A binder at this site faces two kinds of chemistry side by side. A helix offers greasy side chains to be covered, while the neighbouring strand offers backbone groups that need hydrogen-bond partners, with charged residues along its edge. The target is the hydrogenase maturation factor HypA from Moorella glycerini, and the binder is a nanobody. Nothing here is measured in the laboratory: all structures and binding effects are computed predictions.

Target sequence: MNCMHELALMQGILDVVTKNAHSYGLRRITKIKLVIGKLRAVVPDSLEFCFTTLKEDIPLIAQGELEVEIKEIEGSCRRCSHQFLVEGYRFRCPQCECTDVDIVSGSELYVDYIEGD

Starting nanobody: QVQLQESGGGLVQAGGSLRLSCAASGNSLRHNDVGWYRQAPGKEREFVAGIRLRDRTTYADSVKGRFTISRDNAKNTVYLQMNSLKPEDTAVYYCAVSRIDLDPDFGVYDYWGQGTQVTVSS

Predicted complex (target, then binder):
Amino acid sequence: MNCMHELALMQGILDVVTKNAHSYGLRRITKIKLVIGKLRAVVPDSLEFCFTTLKEDIPLIAQGELEVEIKEIEGSCRRCSHQFLVEGYRFRCPQCECTDVDIVSGSELYVDYIEGD
Amino acid sequence: QVQLQESGGGLVQAGGSLRLSCAASGNSLRHNDVGWYRQAPGKEREFVAGIRLRDRTTYADSVKGRFTISRDNAKNTVYLQMNSLKPEDTAVYYCAVSRIDLDPDFGVYDYWGQGTQVTVSS
Repeated sequence: MNCMHELALMQGILDVVTKNAHSYGLRRITKIKLVIGKLRAVVPDSLEFCFTTLKEDIPLIAQGELEVEIKEIEGSCRRCSHQFLVEGYRFRCPQCECTDVDIVSGSELYVDYIEGD
Repeated sequence: QVQLQESGGGLVQAGGSLRLSCAASGNSLRHNDVGWYRQAPGKEREFVAGIRLRDRTTYADSVKGRFTISRDNAKNTVYLQMNSLKPEDTAVYYCAVSRIDLDPDFGVYDYWGQGTQVTVSS
């Protein structure tokens, strides 16, 4: 398992979240909610491990929890406009079998929200 | 992708009321900072009202006591109730939400609606 990707991602997340929380005057962060598209190829267990490890050195978030929502890959057929879930990274419209598909979900990478007091 | 749509603007006589709505798709308004801003012709966009984490509200001095921002979490919608309207309130009103994005660069980004016109006649 390549922990370098998830570690760098989590360090960047915690840096931005910490700066944002300080600007709001939060004394602690109790939850961070992430939304990550399946196309980002993030391993959720590795990301959780990185969070648990890195938060120990950051008093603002040491008692916080991480919630990760993985967004499925959704496509829209350019020929017939049918919207569908992309299974197994197979980008083919199940209605008309066209392979010319727009990706409408699955590339997300953002912090949905934080909670704290 | 955050998409915001304002509604509820229109023409109203001075002393009247309007209720603006901001609805979101693709993101939750119930936990993030949401603000209303306005821009009158020939003027810069100015802050009107904001609702923050834990529903803390802030108002520009020019609207305190007349405007109320609120949030309906079930509808993922933020409202601006505008009472005792004055001609000086005439502007395009925008809602905006702040979100931490991680692509292309890590940061706090503001996402804006298209705006809704409010015209207050004397």

Residues are numbered sequentially along each chain, without an antibody numbering scheme. In the starting model, the binder's CDR3 loop pairs with the target's strand at L109 and V111 and covers the helix from L9 to N20. CDR1 and CDR2 meet the target around Y24, L26 and D112 to D117. Every edit is made in the binder, and each variant is compared with the reference, the best design so far.

The first variant changes S to T at position 28 in CDR1 and R to L at position 54 in CDR2. S28 grazes the target's D112, and R54 lies against its D117. The pair comes out ahead in the prediction and is carried into the reference. T28 still only grazes D112, but L54 now packs on the target's L26, and the binder's R56 gains a hydrogen bond to the backbone of target Y24. Leucine against leucine is a plausible source of the gain, though neither edit is tested alone.

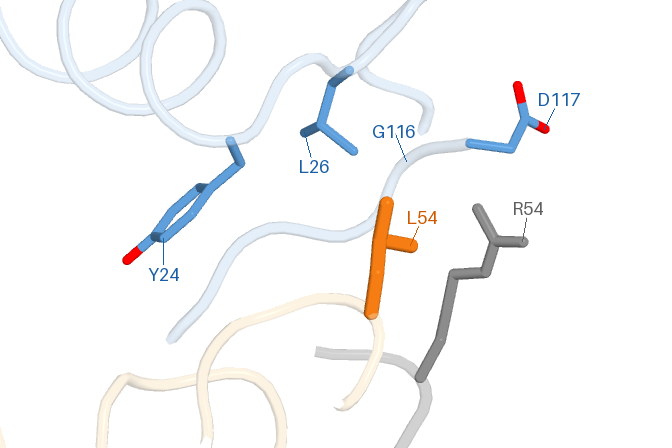
R to L at position 54 near target Y24, L26, G116 and D117, with the old side chain gray, the new one orange and the target's residues blue. Only one of the repeated predictions is pictured each time, with dashes for its possible hydrogen bonds; the text follows the consensus of the predictions, so the two can differ.

Next comes D to Y at position 103 in CDR3, where the aspartate packs on the target's R40 and L109 and forms a salt bridge with R40. The edit is predicted to be harmful. Tyrosine touches the same residues, but a neutral ring cannot make the salt bridge, which probably costs something in this background.

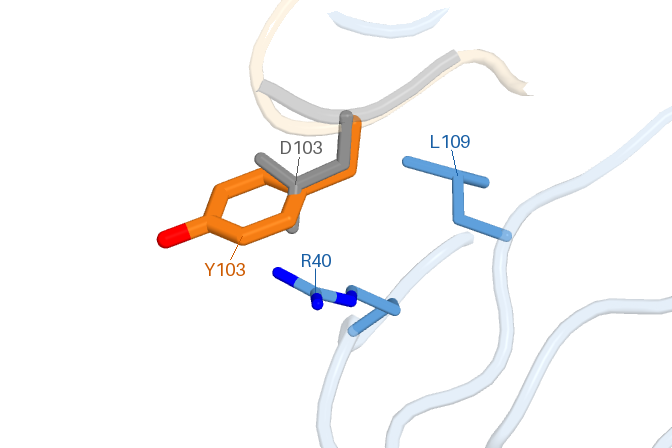
D to Y at position 103, with target R40 and L109.

The edit R to Y at position 99 replaces a CDR3 arginine that rests on the target's Y110. This variant falls far behind in the prediction, and the model cannot place it reliably on the target. With no new contacts to inspect, one can only suggest that a rigid ring is a poor substitute for a flexible, charged side chain here.

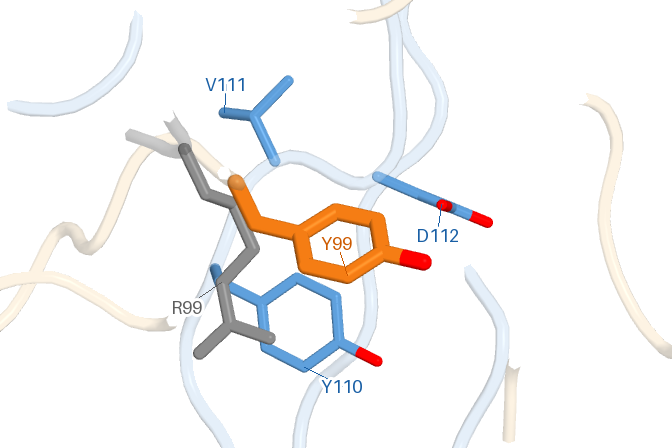
R to Y at position 99, with target Y110, V111 and D112.

The binder's D101 only brushes the target's L109 and Y110. Changing D to W at position 101 is predicted to be very harmful, and again no dependable complex emerges. This position lies between the binder's strand-pairing residues, I100 and L102, so the substitution may disturb the backbone that presents them.

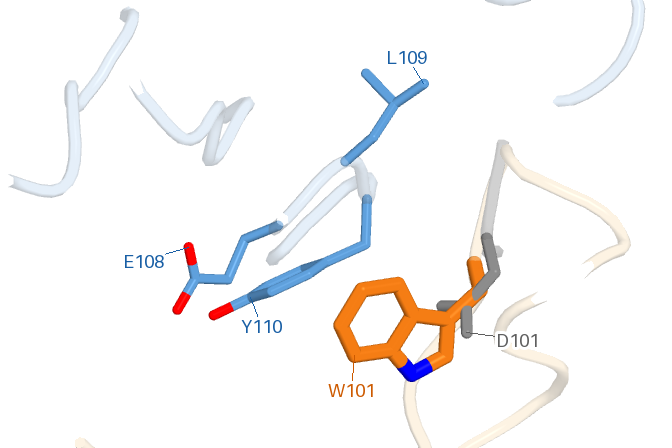
D to W at position 101, with target E108, L109 and Y110.

Another variant combines T to D at position 58 with F to I at position 106. T58 has no lasting contact with the target, whereas F106 covers its helix at L9, G12, I13 and V16. The pair is predicted to be harmless but no better, and the reference stays. D58 remains out of contact, and I106 reaches only G12 and V16. The binder's L102 picks up target L9 and its G26 backbone bonds to target Y110, which may offset the smaller side chain.

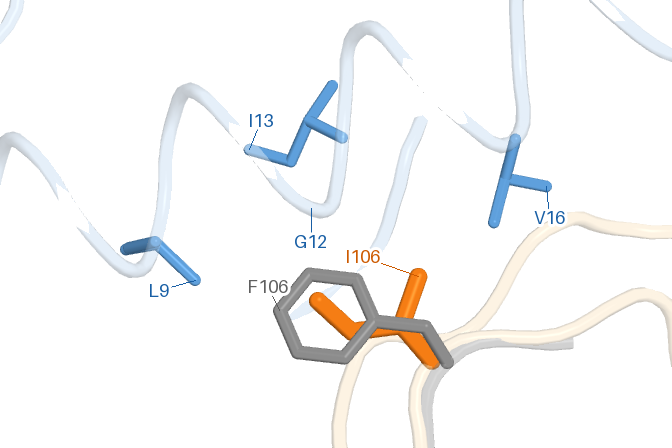
F to I at position 106, with target L9, G12, I13 and V16.

D to N at position 33 is tried together with L to M at position 53. D33 packs on and hydrogen-bonds to the target's Y24, while L53 sits against its Y24, L26 and I114. The variant comes out far behind in the prediction, without a trustworthy binding orientation. Both edits are conservative, but both alter residues that meet the same tyrosine. That patch may demand a precise charge or shape, though the two effects cannot be separated.

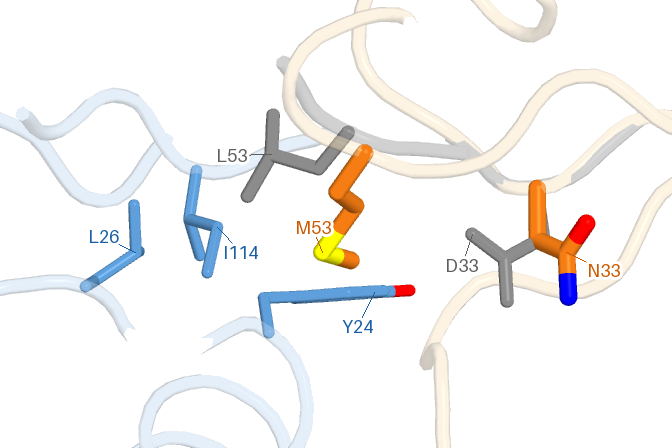
L to M at position 53 and D to N at position 33, overlaid on the reference pose, with target Y24, L26 and I114.

The next variant has four edits: H to K at position 31, D to Y at position 103, V to N at position 108 and Y to K at position 109. H31 packs on the target's Y113 and E115, D103 pairs with its R40, V108 skims its N20, and the binder's Y109 makes no steady contact. Together the edits are predicted to be helpful, and all four enter the reference.

K31 keeps the histidine's partners and puts a positive charge near target E115, while N108 hydrogen-bonds to target N20. Y103 packs without the salt bridge, K109 stays out of contact, and the binder's I100 loses touch with target V17. The polar matches at 31 and 108 are reasonable explanations, but neither is isolated.

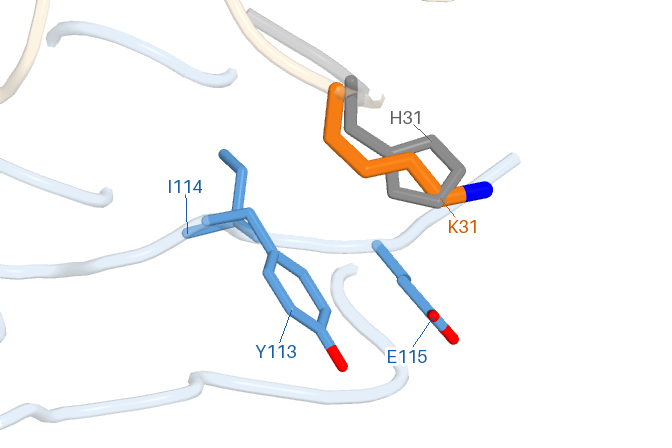
H to K at position 31, with target Y113, I114 and E115.

S to D at position 98 is now paired with F to I at position 106. S98 has no regular partner on the target, and F106 lies on the target's helix. The prediction puts this variant far behind and yields no reliable complex. Because I106 was tolerated in an earlier pair, suspicion falls on D98, although the background has also changed.

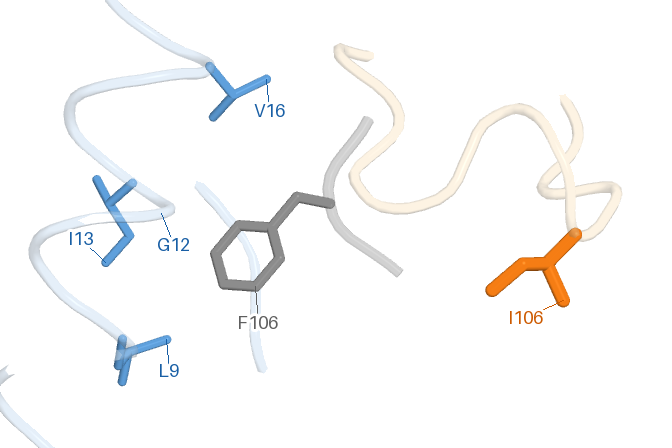
F to I at position 106, overlaid on the reference pose, with target L9, G12, I13 and V16.

With Y to R at position 103, arginine replaces the tyrosine that packs on the target's R40 and L109. The variant comes out behind in the prediction. R103 keeps that packing but brings its positive charge close to R40, so repulsion is the likely cause.

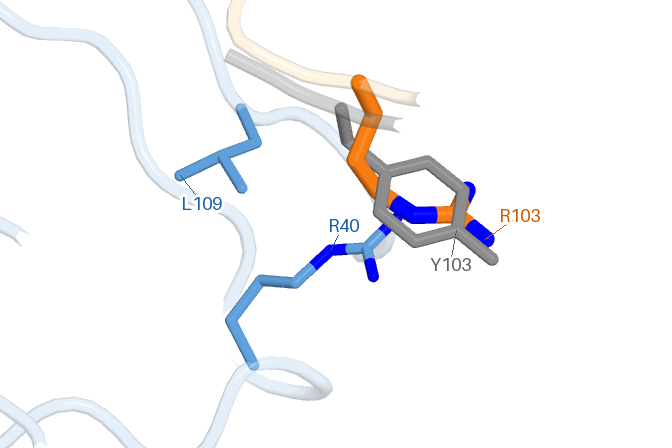
Y to R at position 103, with target R40 and L109.

The edit D to T at position 101 puts a small, neutral, branched residue where aspartate lightly touches the target's L109 and Y110. It is predicted to be very harmful. Threonine makes the same faint contacts, and the binder's R99 even gains a salt bridge with target D112, so the contacts do not explain the loss. Since both threonine and tryptophan fare badly, bulk alone is an unlikely answer.

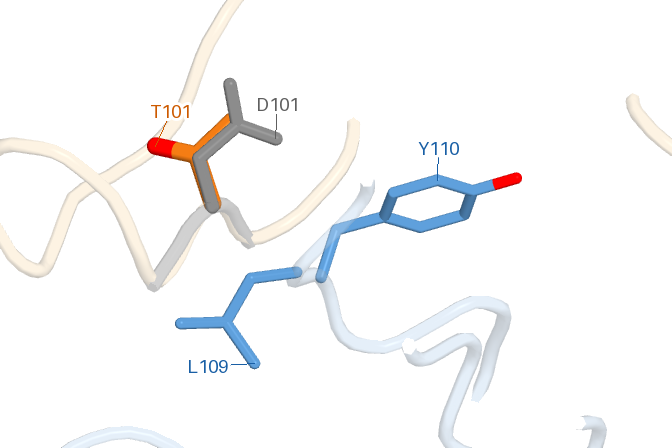
D to T at position 101, with target L109 and Y110.

Changing L to G at position 53 removes the side chain that packs on the target's Y24, L26 and I114. This variant comes out behind in the prediction. Glycine makes no steady contact, the binder's L54 leaves target L26, and its N32 loses a hydrogen bond to the backbone of target D112. The leucine appears both to cover a hydrophobic patch and to hold nearby residues in place.

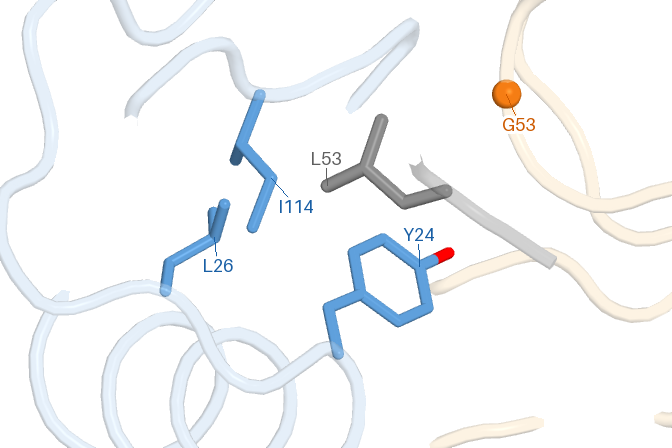
L to G at position 53, with target Y24, L26 and I114.

D to S at position 101 offers a small, unbranched side chain in place of the aspartate that skims target L109 and Y110. The edit is predicted to be harmful, though less so than threonine or tryptophan. Serine skims the same residues, while the binder's R99 gains contact with target D112 and its F106 slips off target L9. All three replacements remove a carboxylate, which suggests that D101 helps to organize CDR3 through its charge or its hydrogen bonding.

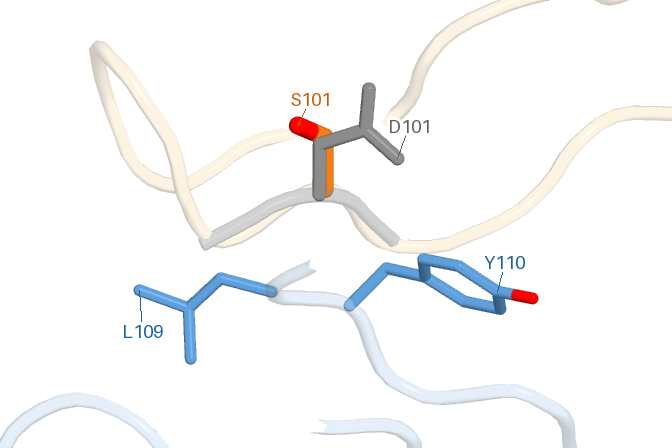
D to S at position 101, with target L109 and Y110.

A further variant makes R to N at position 52, L to F at position 53, D to P at position 101 and Y to G at position 103. R52 hydrogen-bonds to the target's S23 and packs on its Y24, and L53 covers the adjoining hydrophobic patch. D101 brushes the target's strand, and Y103 rests on its R40 and L109. The set lands far behind in the prediction, with no credible docked structure. Losing D101 fits the earlier results, and proline would constrain the loop, but any of the edits could contribute.

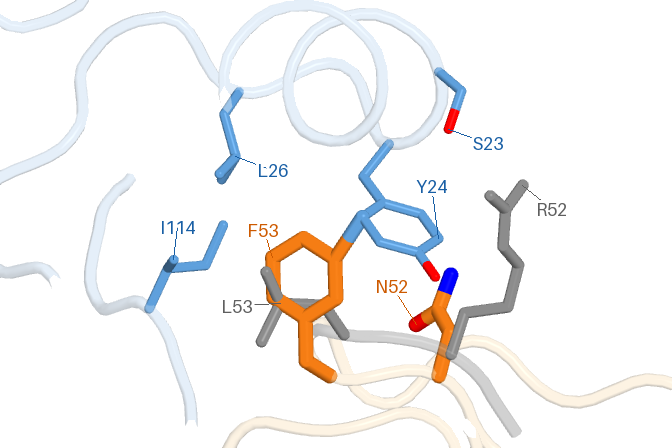
L to F at position 53 and R to N at position 52, with target S23, Y24, L26 and I114.

Y to D at position 103 returns the original aspartate in place of the tyrosine lying on target R40 and L109. The prediction is about level, so the reference keeps Y103. The salt bridge with R40 reappears, yet its earlier apparent advantage does not. Its value evidently depends on the surrounding sequence, and the gain from the four edits that introduced Y103 probably comes from the other three.

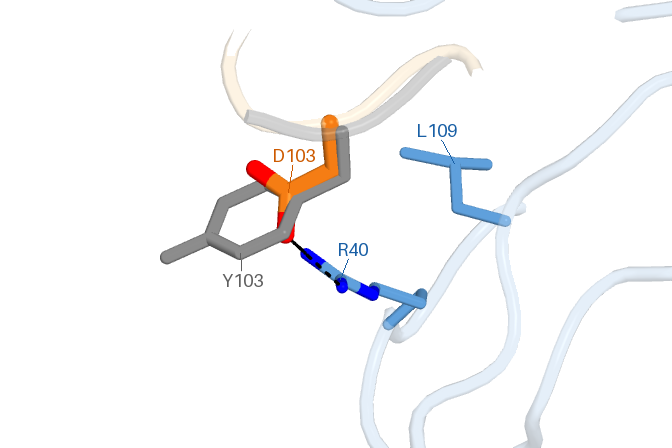
Y to D at position 103, with target R40 and L109.

R to S at position 30 is combined with F to I at position 106. R30 just reaches the target's Y113, and F106 spans its L9, G12, I13 and V16. This pair is predicted to be very harmful. S30 loses contact and I106 again covers only G12 and V16, while the binder's R99 gains a salt bridge with target D112. This time L102 does not pick up L9, so poorer coverage of the helix may matter, as may the loss of R30.

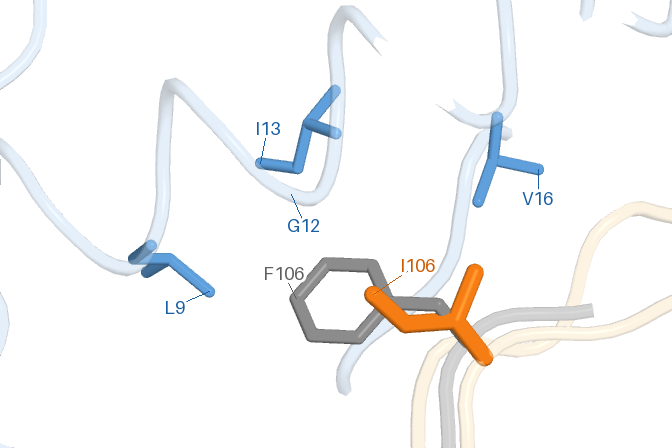
F to I at position 106, with target L9, G12, I13 and V16.

The edit R to D at position 52 reverses the charge of a residue that hydrogen-bonds to the side chain and backbone of target S23 and packs on target Y24. It comes out ahead in the prediction, and D52 joins the reference. Aspartate keeps the packing on Y24 but gives up the bonds to S23, so the contacts do not account for the gain. A shorter, acidic residue may simply suit the CDR2 loop better.

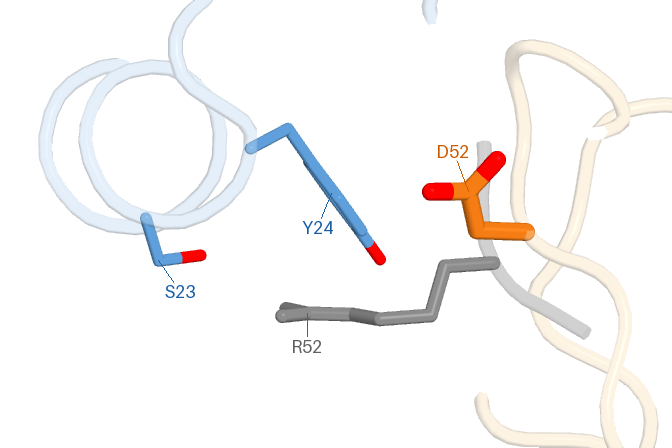
R to D at position 52, with target S23 and Y24.

S to D at position 98 is now made alone, at a serine with no steady target contact. The edit is predicted to be very harmful, and the model finds no convincing placement. It could therefore explain the earlier loss when paired with I106. A charge at the base of CDR3 may upset the loop's own packing.

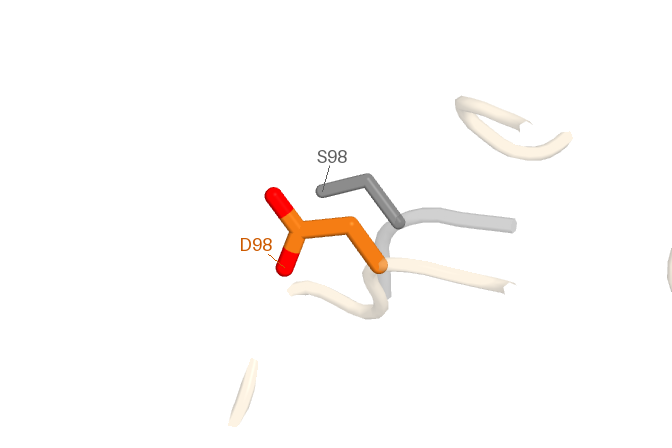
S to D at position 98, with no target residue close enough to be drawn.

In CDR2, D to G at position 55 accompanies R to K at position 56. D55 has no lasting target contact, while R56 hydrogen-bonds to the backbone of target Y24. The variant falls behind in the prediction, and neither new residue holds a contact. Lysine keeps the charge but may lack the reach and geometry of arginine's guanidinium group, and glycine may also loosen the loop.

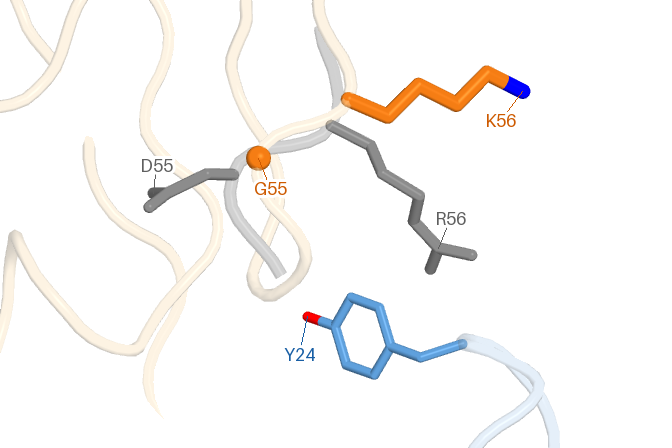
R to K at position 56 and D to G at position 55, with target Y24.

Another combination makes D to A at position 33, L to F at position 53, Y to D at position 103 and G to Q at position 107. D33 hydrogen-bonds to target Y24, L53 packs on target Y24 and I114, Y103 lies on target R40 and L109, and G107 grazes target V16. The combination is predicted to be harmful. F53 adds contact with L26, D103 restores the salt bridge and Q107 still grazes V16, but A33 scarcely reaches Y24. The lost hydrogen bond is a likely contributor, though it is not isolated.

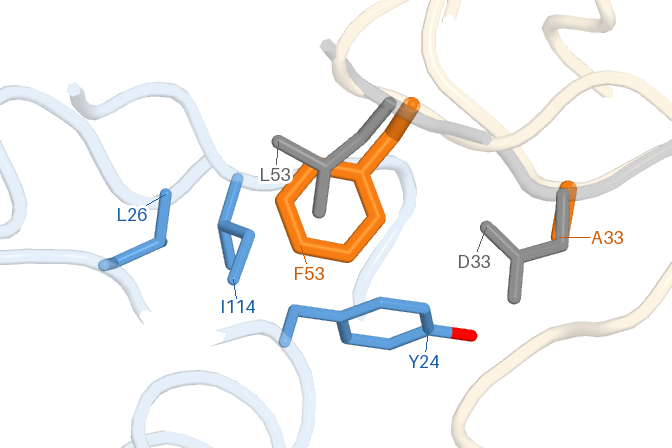
L to F at position 53 and D to A at position 33, with target Y24, L26 and I114.

The best design overall is the reference that gains D52, which also carries T28, K31, L54, Y103, N108 and K109. It comes out far ahead of the starting nanobody in the prediction, with moderate confidence in its modelled interface.

Final nanobody: QVQLQESGGGLVQAGGSLRLSCAASGNTLRKNDVGWYRQAPGKEREFVAGIDLLDRTTYADSVKGRFTISRDNAKNTVYLQMNSLKPEDTAVYYCAVSRIDLYPDFGNKDYWGQGTQVTVSS

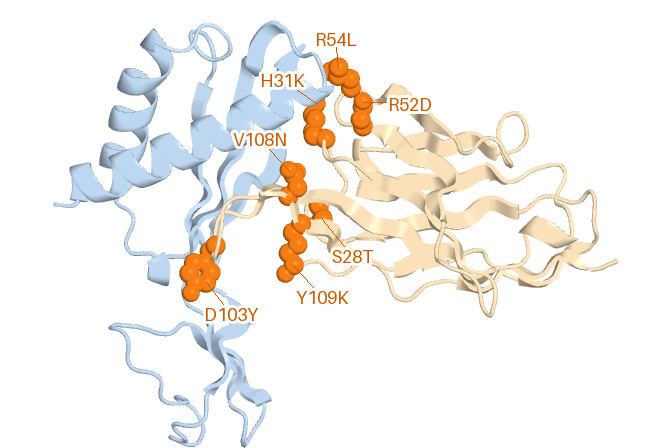
The whole final complex, with the target pale blue, the binder pale orange and the side chains that differ from the start as orange spheres.

For this target, the predictions favor a CDR3 that pairs with the strand and covers the helix. The binder's I100 and L102, never edited here, bond to the backbone of target V111 and L109 while burying hydrophobic side chains, and F106 extends the cover over target L9, G12 and I13. Around target Y24, L26 and I114, the favored binder has leucines at 53 and 54, aspartate at 52, and hydrogen bonds from D33 and R56. At the edges, its K31 near target E115 and N108 against target N20 fit well, though their support comes only from a group of edits.

Binder position 103 accepts tyrosine or aspartate in the improved background, but the predictions disfavor a positive charge there, facing target R40. They also disfavor glycine at 53, tyrosine in place of R99, aspartate at 98 and every tested replacement of D101. The small serine at 98 and the aspartate at 101 touch little or none of the target, yet both appear worth keeping, probably because they shape the loop that carries the interface.